Interviewer: The target is the flagellar FliJ protein from Evansella caseinilytica.

Target sequence: MKESANDIEVLTQQLREVAEEQAVNEKERKKLERLEEDVGEFYRKEARLFDDFLSTWQRDSRMRHFLVEQQRSCRREQALTWENIEERREMLQKERRQLQEKETEFFTKRRTLTEAGKPQ

Starting binder sequence: MRERRVRALREFLRELLESALAYLEEDGEDEDGRMIAEIVESRMERMEAIYAEAMASSSPSEEAIRRLERALEELEREVQEILREYRRA

Predicted starting complex, target first:
């Protein structure tokens, strides 16, 4: 009886902690979405910039080849950035699933203990 | 006149980038701001390389210089917006 009430209080605290972690995870996922948008916009503007420069120097073979090399370098860097962002997104999604599983587990255990202690 | 303005803008952007990097070193736990600053730094370095290569030619056209100036002005606006965002975060 006394031990069951203590266990219910522990599970209640654990549920509060999971809720706090879920809030942090949600905040981090929203920050990542904004980062993806910002990174995408920066690279889209740079792609337009390269198109403008290639047009400007289309008759200058030296500049055109230089610009193409810079464009390739930019694309390699961009690929690494997107890889990093994708890894972060996958990590946050995995954490979200793990927190949902914990929430279900703690909620179910507490409900079971609460029902076992009820007079009926 | 235009070359002087482009040179002044490049110098201003270099200082702005250095300020952004110093700010991010001080606030070293904001990974998003650091990633954005690195992207901007890389873009600044490419812009400087493009500028240097264009000016190494014997006579870049007035149109080419104008295009470089506009690209730098755009980047300045983007960097200033980033600094406002991350200084307030």
């Amino acid at each position: 009886m006394k031990e069951s009430a203590n266990d219910i209080e522990v599970l209640t605290q654990q549920l509060r902690e999971v809720a706090e972690e879920q809030a942090v995870n949600e905040k981090e996922r929203k920050k990542l979405e904004r980062l993806e948008e910002d990174v995408g916009e920066f690279y889209r503007k740079e792609a337009r910039l390269f198109d403008d420069f290639l047009s400007t120097w289309q008759r200058d073979s030296r500049m055109r080849h230089f610009l193409v090399e810079q464009q390739r370098s930019c694309r390699r860097e961009q690929a690494l950035t997107w890889e990093n962002i994708e890894e972060r997104r996958e990590m946050l999604q995995k954490e979200r699933r793990q927190l949902q599983e914990k929430e279900t587990e703690f909620f179910t255990k507490r409900r079971t203990l609460t029902e076992a202690g009820k007079p009926q | 006149m235009r070359e002087r303005r482009v040179r002044a803008l490049r110098e201003f952007l270099r200082e702005l980038l250095e300020s952004a990097l110093a700010y991010l070193e001080e606030d070293g736990e904001d990974e998003d701001g650091r990633m954005i600053a690195e992207i901007v730094e890389s873009r600044m370095e490419r812009m400087e390389a493009i500028y240097a290569e264009a000016m190494a030619s014997s006579s870049p056209s007035e149109e080419a210089i104008r295009r470089l100036e506009r690209a730098l002005e755009e980047l300045e606006r983007e960097v200033q917006e980033i600094l406002r965002e991350y200084r307030r975060a």

Designer: Every structure and every effect on binding discussed here is computed rather than measured.

Interviewer: Give me a call on the binder mutation p.Glu53Asp: keep, cut, or indifferent?

Designer: Cut; predicted binding worsens greatly. Glu53, on the binder's second helix, forms a salt bridge and a backbone hydrogen bond with target Arg62 and lies against target Arg62, Met63 and Phe66. Aspartate keeps the charge but is one carbon shorter, so lost reach may be the problem. That is tentative, because the variant cannot be placed reliably on the target.

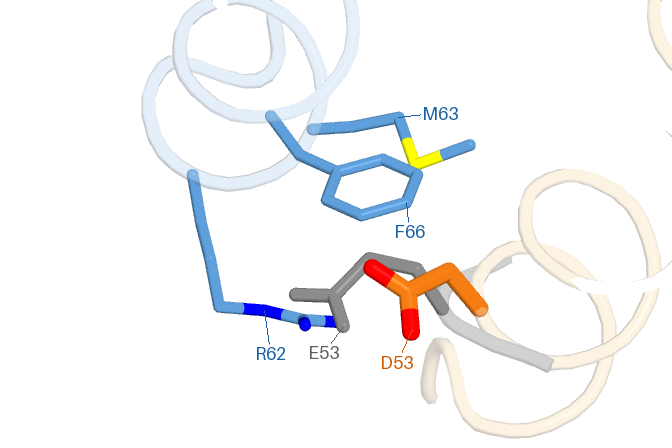
Binder mutation p.Glu53Asp, with the old side chain in gray, the new one in orange, and target Arg62, Met63 and Phe66 in blue. Dashes in these pictures mark polar contacts in a single prediction; a bond that most other predictions lack is treated as absent in the text.

Interviewer: How does p.Ser42Arg alter the way the binder recognises the target?

Designer: Predicted recognition is about the same. Ser42, on helix 2, hydrogen-bonds to target Glu77. Arginine rests against that glutamate without forming a salt bridge, and binder Arg46 loses contact with target Gln70. The parent sequence, meaning the best design so far, stays as it is.

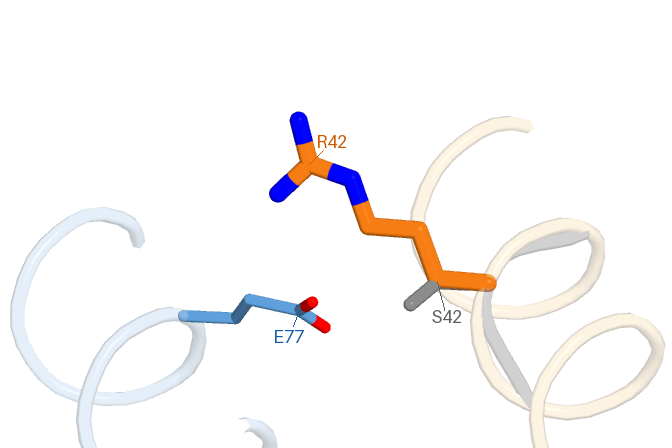
Binder mutation p.Ser42Arg beside target Glu77.

Interviewer: Describe the binding consequence of p.Arg43Asn + p.Glu76Asp.

Designer: Decline, as predicted. Arg43, on helix 2, hydrogen-bonds to the backbone of target Phe42 and touches target Glu46, whereas asparagine only leans on Phe42. Binder position 76, on helix 3, has no lasting target contact in either form. That points toward position 43, but this trial cannot separate the mutations.

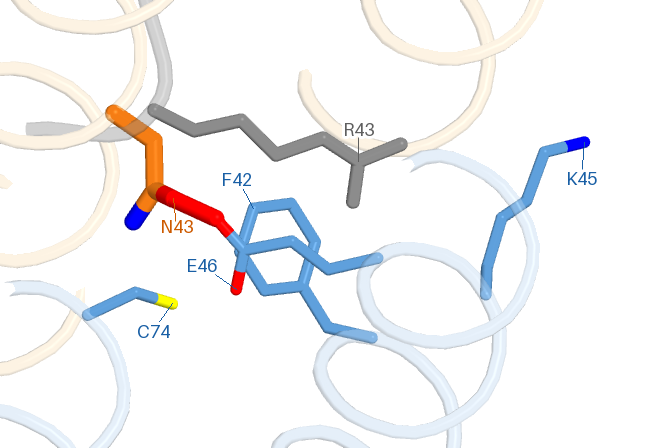
Binder mutation p.Arg43Asn with target Phe42, Lys45, Glu46 and Cys74.

Interviewer: Explain how p.Arg43His changes binding to the target.

Designer: It erodes predicted binding. Histidine touches target Phe42 and hydrogen-bonds to target Glu46, but the bond to the Phe42 backbone goes. Binder Arg46 also trades its salt bridge with Glu46 for hydrogen bonds to target Gln70 and Ser73. A shorter, mostly neutral side chain seems a poor substitute for arginine beside this acidic residue.

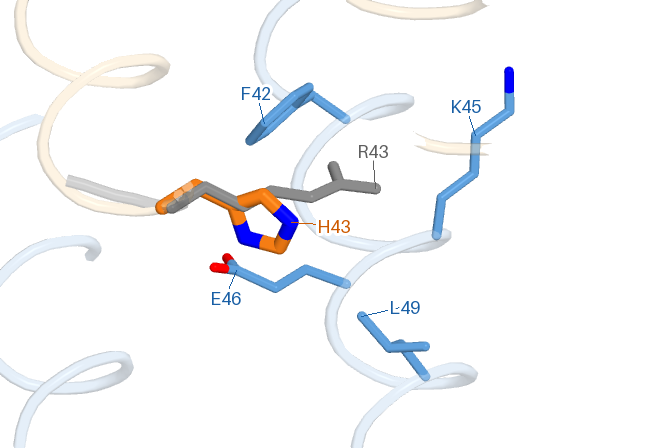
Binder mutation p.Arg43His with target Phe42, Lys45, Glu46 and Leu49.

Interviewer: Does p.Asp32Ser + p.Ile82Asn help or hurt?

Designer: It hurts predicted binding badly. On helix 2, Asp32 touches target Leu35 and forms a salt bridge with target Arg88; serine offers only a hydrogen bond to Arg88. On helix 3, Ile82 sits against target Phe42, a hydrophobic contact that polar asparagine gives up. Salt bridges appear elsewhere but evidently do not compensate, and either mutation could be responsible.

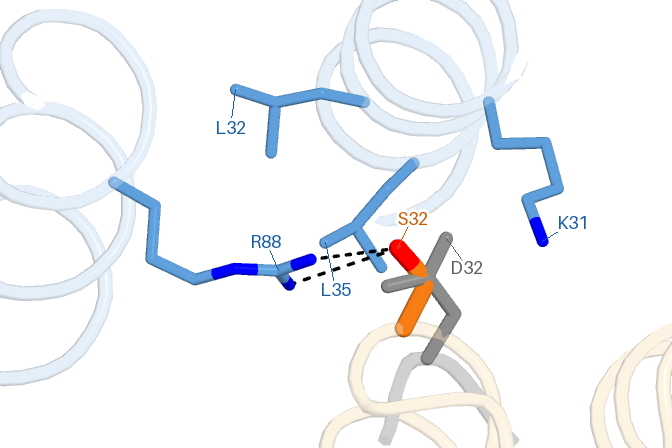
Binder mutation p.Asp32Ser with target Lys31, Leu32, Leu35 and Arg88.

Interviewer: What is your call on p.Asp32Leu: keep, cut, or indifferent?

Designer: Cut; modelled binding worsens. Leucine meets target Lys31, Leu32 and Leu35, but cannot keep aspartate's salt bridge with target Arg88. Among other shifts, binder Met35 loses contact with target Thr81. I infer that a polar link to Arg88 is worth more here than added hydrophobic surface.

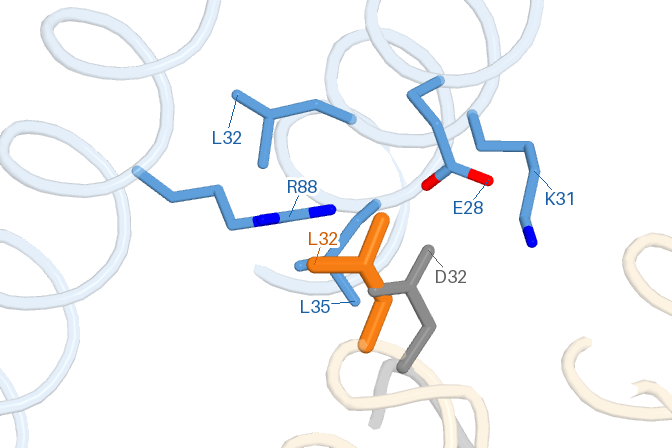
Binder mutation p.Asp32Leu with target Lys31, Leu32, Leu35 and Arg88.

Interviewer: How does p.Met44Gly affect recognition of the target?

Designer: Computed recognition probably worsens, so the parent sequence stands. Neither residue at this helix 2 position holds a contact with the target, so the contacts do not explain it. Glycine may make the helix less stable.

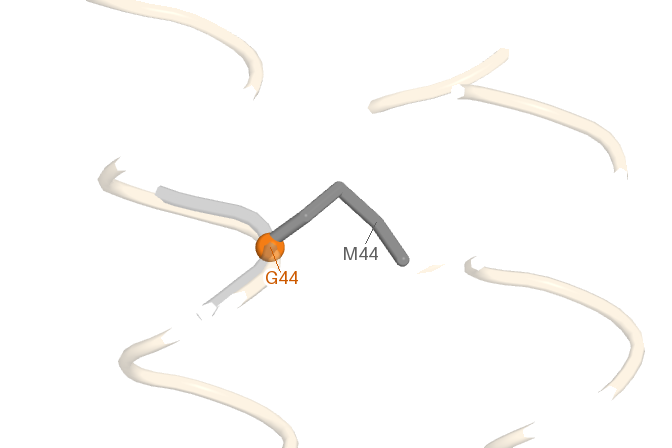
Binder mutation p.Met44Gly, with no target residue near enough to be drawn.

Interviewer: What is the binding consequence of p.Ala71Val?

Designer: Decline, according to the prediction. Ala71, on helix 3, touches target Phe53, and valine reaches target Leu49 as well. Meanwhile, binder Arg46 exchanges its salt bridge with target Glu46 for hydrogen bonds to target Gln70 and Ser73. The branched side chain may shift how the helices meet, and it is also less suited to a helix than alanine.

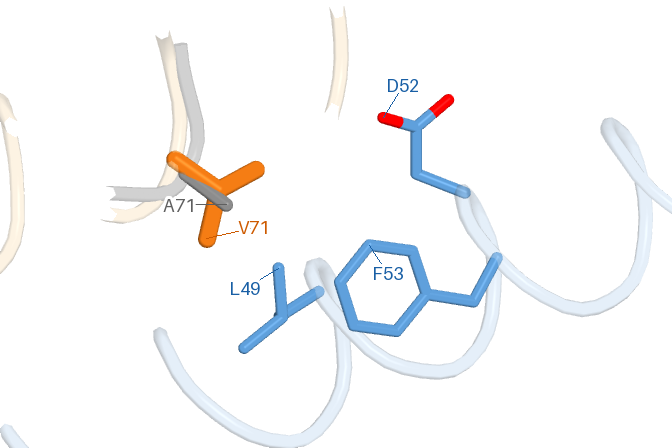
Binder mutation p.Ala71Val with target Leu49, Asp52 and Phe53.

Interviewer: Briefly, how does p.Ile36Trp change binding?

Designer: It boosts predicted binding, and this variant becomes the parent sequence. Ile36, on helix 2, reaches only target Leu35, while tryptophan spreads across target Leu35, Asp38, Val39 and Phe42. Its broad ring plausibly covers this largely hydrophobic patch better. Binder Glu31 and Arg43 also gain salt bridges with target Arg88 and Glu46, respectively, although binder Asp32 no longer touches Leu35.

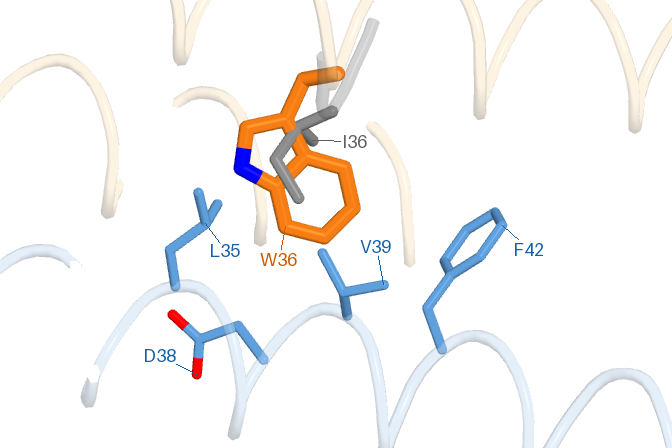
Binder mutation p.Ile36Trp with target Leu35, Asp38, Val39 and Phe42.

Interviewer: Does p.Trp36Ile + p.Glu53Ala help or hurt?

Designer: It hurts, with a large predicted loss. Restoring isoleucine shrinks that position's footprint to target Leu35 again. Alanine still touches target Met63 and Phe66 but loses all of glutamate's links to target Arg62. Undoing the tryptophan is expected to cost something, and the size of the drop suggests that alanine adds to it.

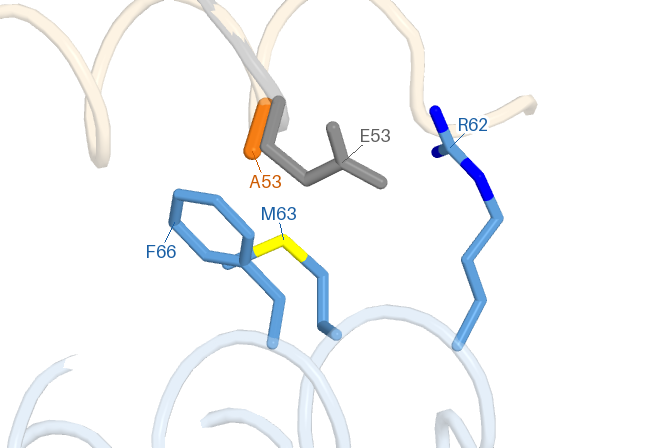
Binder mutation p.Glu53Ala with target Arg62, Met63 and Phe66.

Interviewer: Give me a call on p.Arg43Asn + p.Ala56Arg: keep, cut, or indifferent?

Designer: Cut; binding is expected to worsen. Asn43 makes a hydrogen bond to target Glu46 in place of a salt bridge, and binder Arg46 loses its bridge to that residue too. Farther along helix 2, Ala56 only grazes target Arg62, and arginine there brings two positive charges together. Both changes look unfavorable, but their shares are unknown.

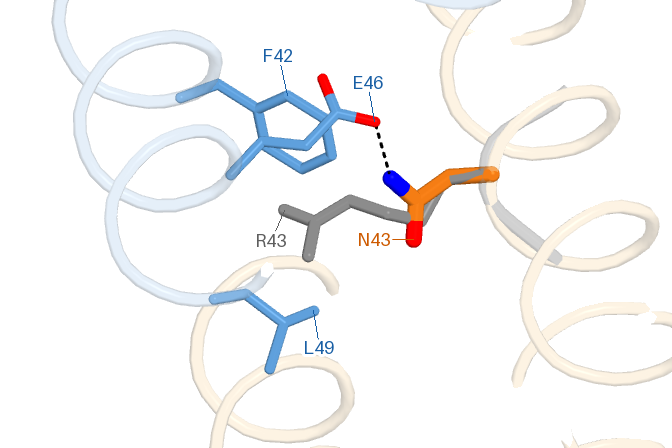
Binder mutation p.Arg43Asn with target Phe42, Glu46 and Leu49.

Interviewer: How does p.Glu53Trp alter recognition?

Designer: Modelled recognition is essentially unchanged, so the parent sequence keeps glutamate. Tryptophan loses the salt bridge with target Arg62, yet preserves the backbone hydrogen bond and the contacts with target Arg62, Met63 and Phe66. Alongside the aspartate and alanine variants, this suggests that reach matters more than charge here.

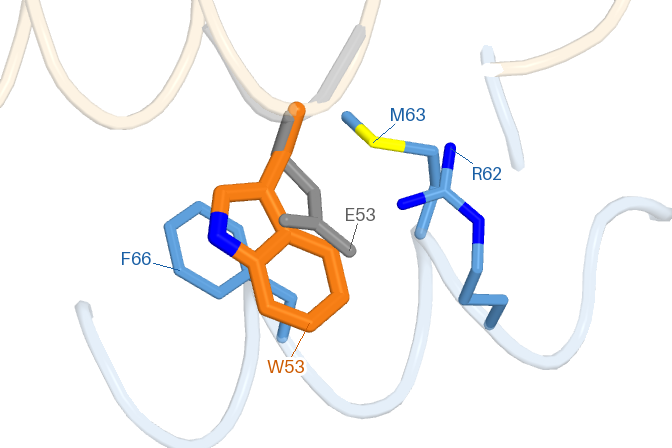
Binder mutation p.Glu53Trp with target Arg62, Met63 and Phe66.

Interviewer: Sum up the binding consequence of p.Glu31Pro + p.Asp32Asn.

Designer: Improvement, in the prediction, and both mutations join the parent sequence. The two acidic helix 2 residues give up salt bridges with target Arg88. Instead, Pro31 rests against Arg88, while Asn32 hydrogen-bonds to it and touches target Leu35. Binder Arg67 also gains contact with target Asp52. Proline may steady the start of the helix while asparagine maintains a polar link, but neither can be credited alone.

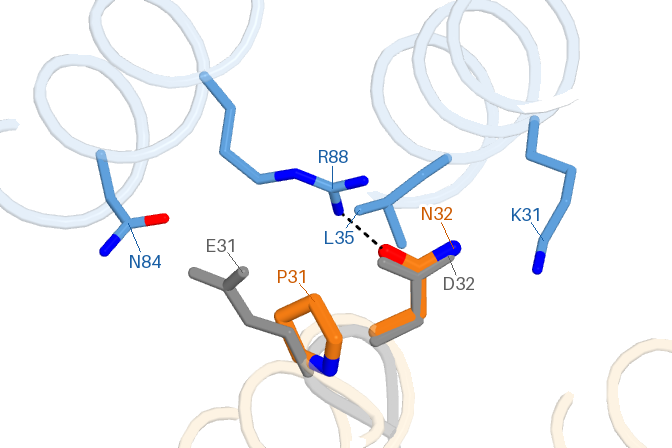
Binder mutations p.Glu31Pro + p.Asp32Asn with target Lys31, Leu35, Asn84 and Arg88.

Interviewer: Explain what p.Ala64Lys does to binding.

Designer: It leaves predicted binding much as it is, and is not carried forward. Ala64, on helix 3, touches target Trp57, and the longer lysine also reaches target Thr56. A couple of contacts appear elsewhere, but binder Arg67 loses its hydrogen bond to Thr56, so gains and losses may cancel.

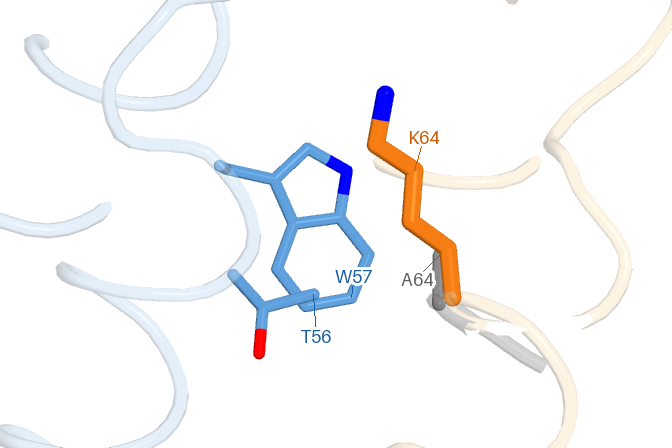
Binder mutation p.Ala64Lys with target Thr56 and Trp57.

Interviewer: Does p.Met35Ile + p.Pro60Ala help or hurt?

Designer: It hurts computed binding. Met35, on helix 2, nestles against target Thr81, Asn84 and Ile85; the shorter, branched isoleucine touches only target Leu35. Binder position 60 lies in a loop with no stable target contact either way, though removing proline could loosen it. Binder Asn32 and Glu53 also lose hydrogen bonds to target Arg88 and Arg62, respectively. Either mutation may contribute.

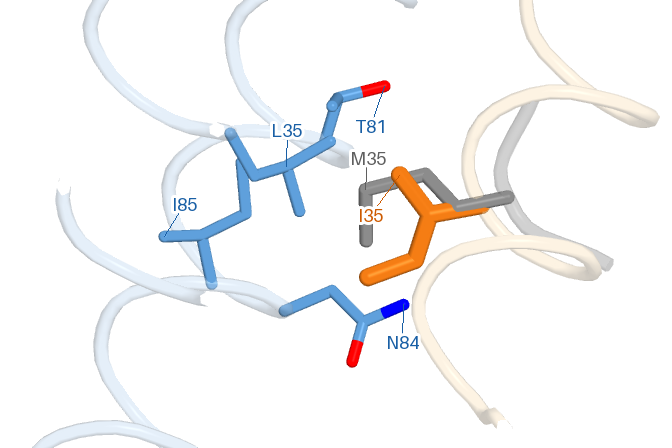
Binder mutation p.Met35Ile with target Leu35, Thr81, Asn84 and Ile85.

Interviewer: And p.Arg43Asn on its own: keep, cut, or indifferent?

Designer: Cut; predicted binding worsens. Asparagine still touches target Phe42, but the salt bridge with target Glu46 becomes a hydrogen bond. With the mutation isolated, there is firmer reason to infer that arginine's length and charge suit this site.

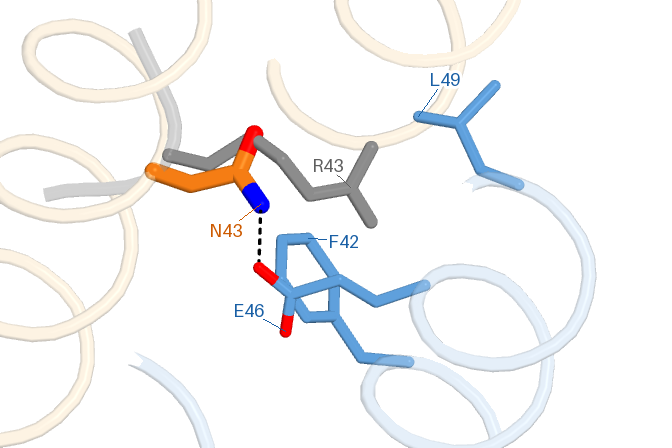
Binder mutation p.Arg43Asn beside target Phe42, Glu46 and Leu49.

Interviewer: How does p.Glu85Arg alter the way the binder recognises the target?

Designer: Predicted recognition stays about level, and the parent sequence is unchanged. Glu85, on helix 3, scarcely reaches target Asp38, whereas arginine forms a salt bridge with it. Binder Ala71, however, loses contact with target Leu49. A bridge at the edge of the interface may be worth little because water competes for both charges.

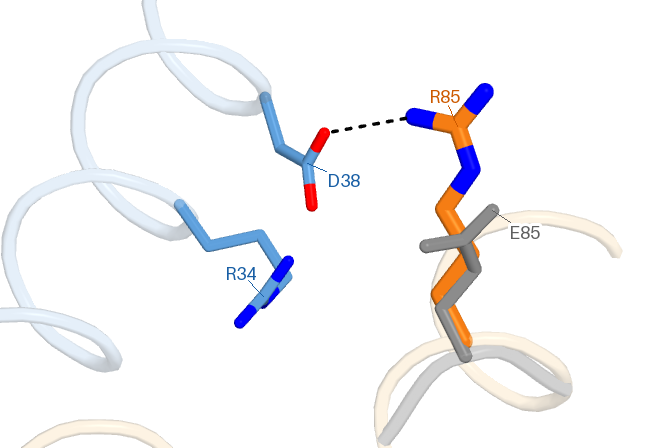
Binder mutation p.Glu85Arg with target Arg34 and Asp38.

Interviewer: Describe the binding consequence of p.Arg43Leu + p.Leu68Tyr.

Designer: Decline is the prediction. Leu43 still touches target Phe42 and Glu46 but cannot form arginine's salt bridge. On helix 3, Leu68 contacts target Phe53 and Trp57, while tyrosine keeps only Phe53. Binder Arg46 and Arg67 also lose salt bridges with target Glu46 and Asp52, respectively. This fits the other Arg43 replacements, though tyrosine may share the blame.

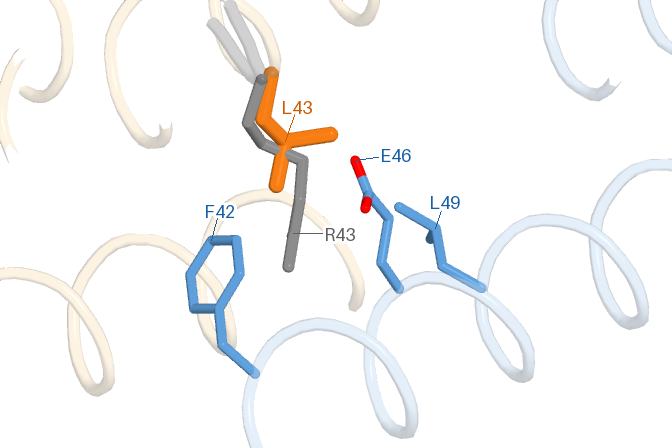
Binder mutation p.Arg43Leu with target Phe42, Glu46 and Leu49.

Interviewer: Which design comes out best overall?

Designer: The one carrying p.Glu31Pro + p.Asp32Asn + p.Ile36Trp. It is predicted to bind far better than the starting binder, and its interface is modelled with confidence.

Final binder sequence: MRERRVRALREFLRELLESALAYLEEDGEDPNGRMWAEIVESRMERMEAIYAEAMASSSPSEEAIRRLERALEELEREVQEILREYRRA

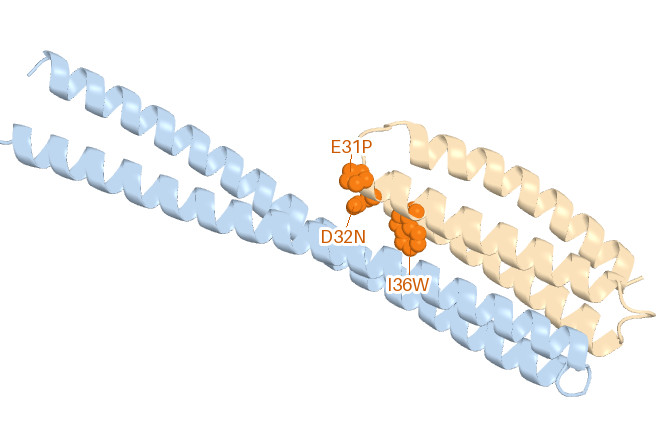
The whole final complex, with the target in pale blue, the binder in pale orange, and side chains that differ from the start as orange spheres.

Interviewer: What does this target want from a binder?

Designer: The predictions favor two helices covering its hydrophobic face. At one end, binder Trp36 lays a broad ring over target Leu35, Val39 and Phe42, with binder Ile39 and Ile82 also meeting Phe42 and binder Met35 reaching target Ile85. At the other, binder Met47, Ile50, Ala54, Leu68 and Ala71 gather around target Phe53 and Trp57.

They also favor specific polar partners: arginines at binder positions 43 and 46 for target Glu46, with Arg46 also bridging to target Glu77, and the binder pair Pro31 and Asn32 beside target Arg88. Binder position 53 does best with a side chain long enough to span target Arg62, Met63 and Phe66, such as glutamate or tryptophan.

In the binder, the predictions argue against shortening residue 53, replacing Arg43, or placing leucine at 32, valine at 71 or, probably, glycine at 44. Extra positive charges at 42, 64 or 85 bring no clear predicted gain, so each new contact should be weighed against those it displaces.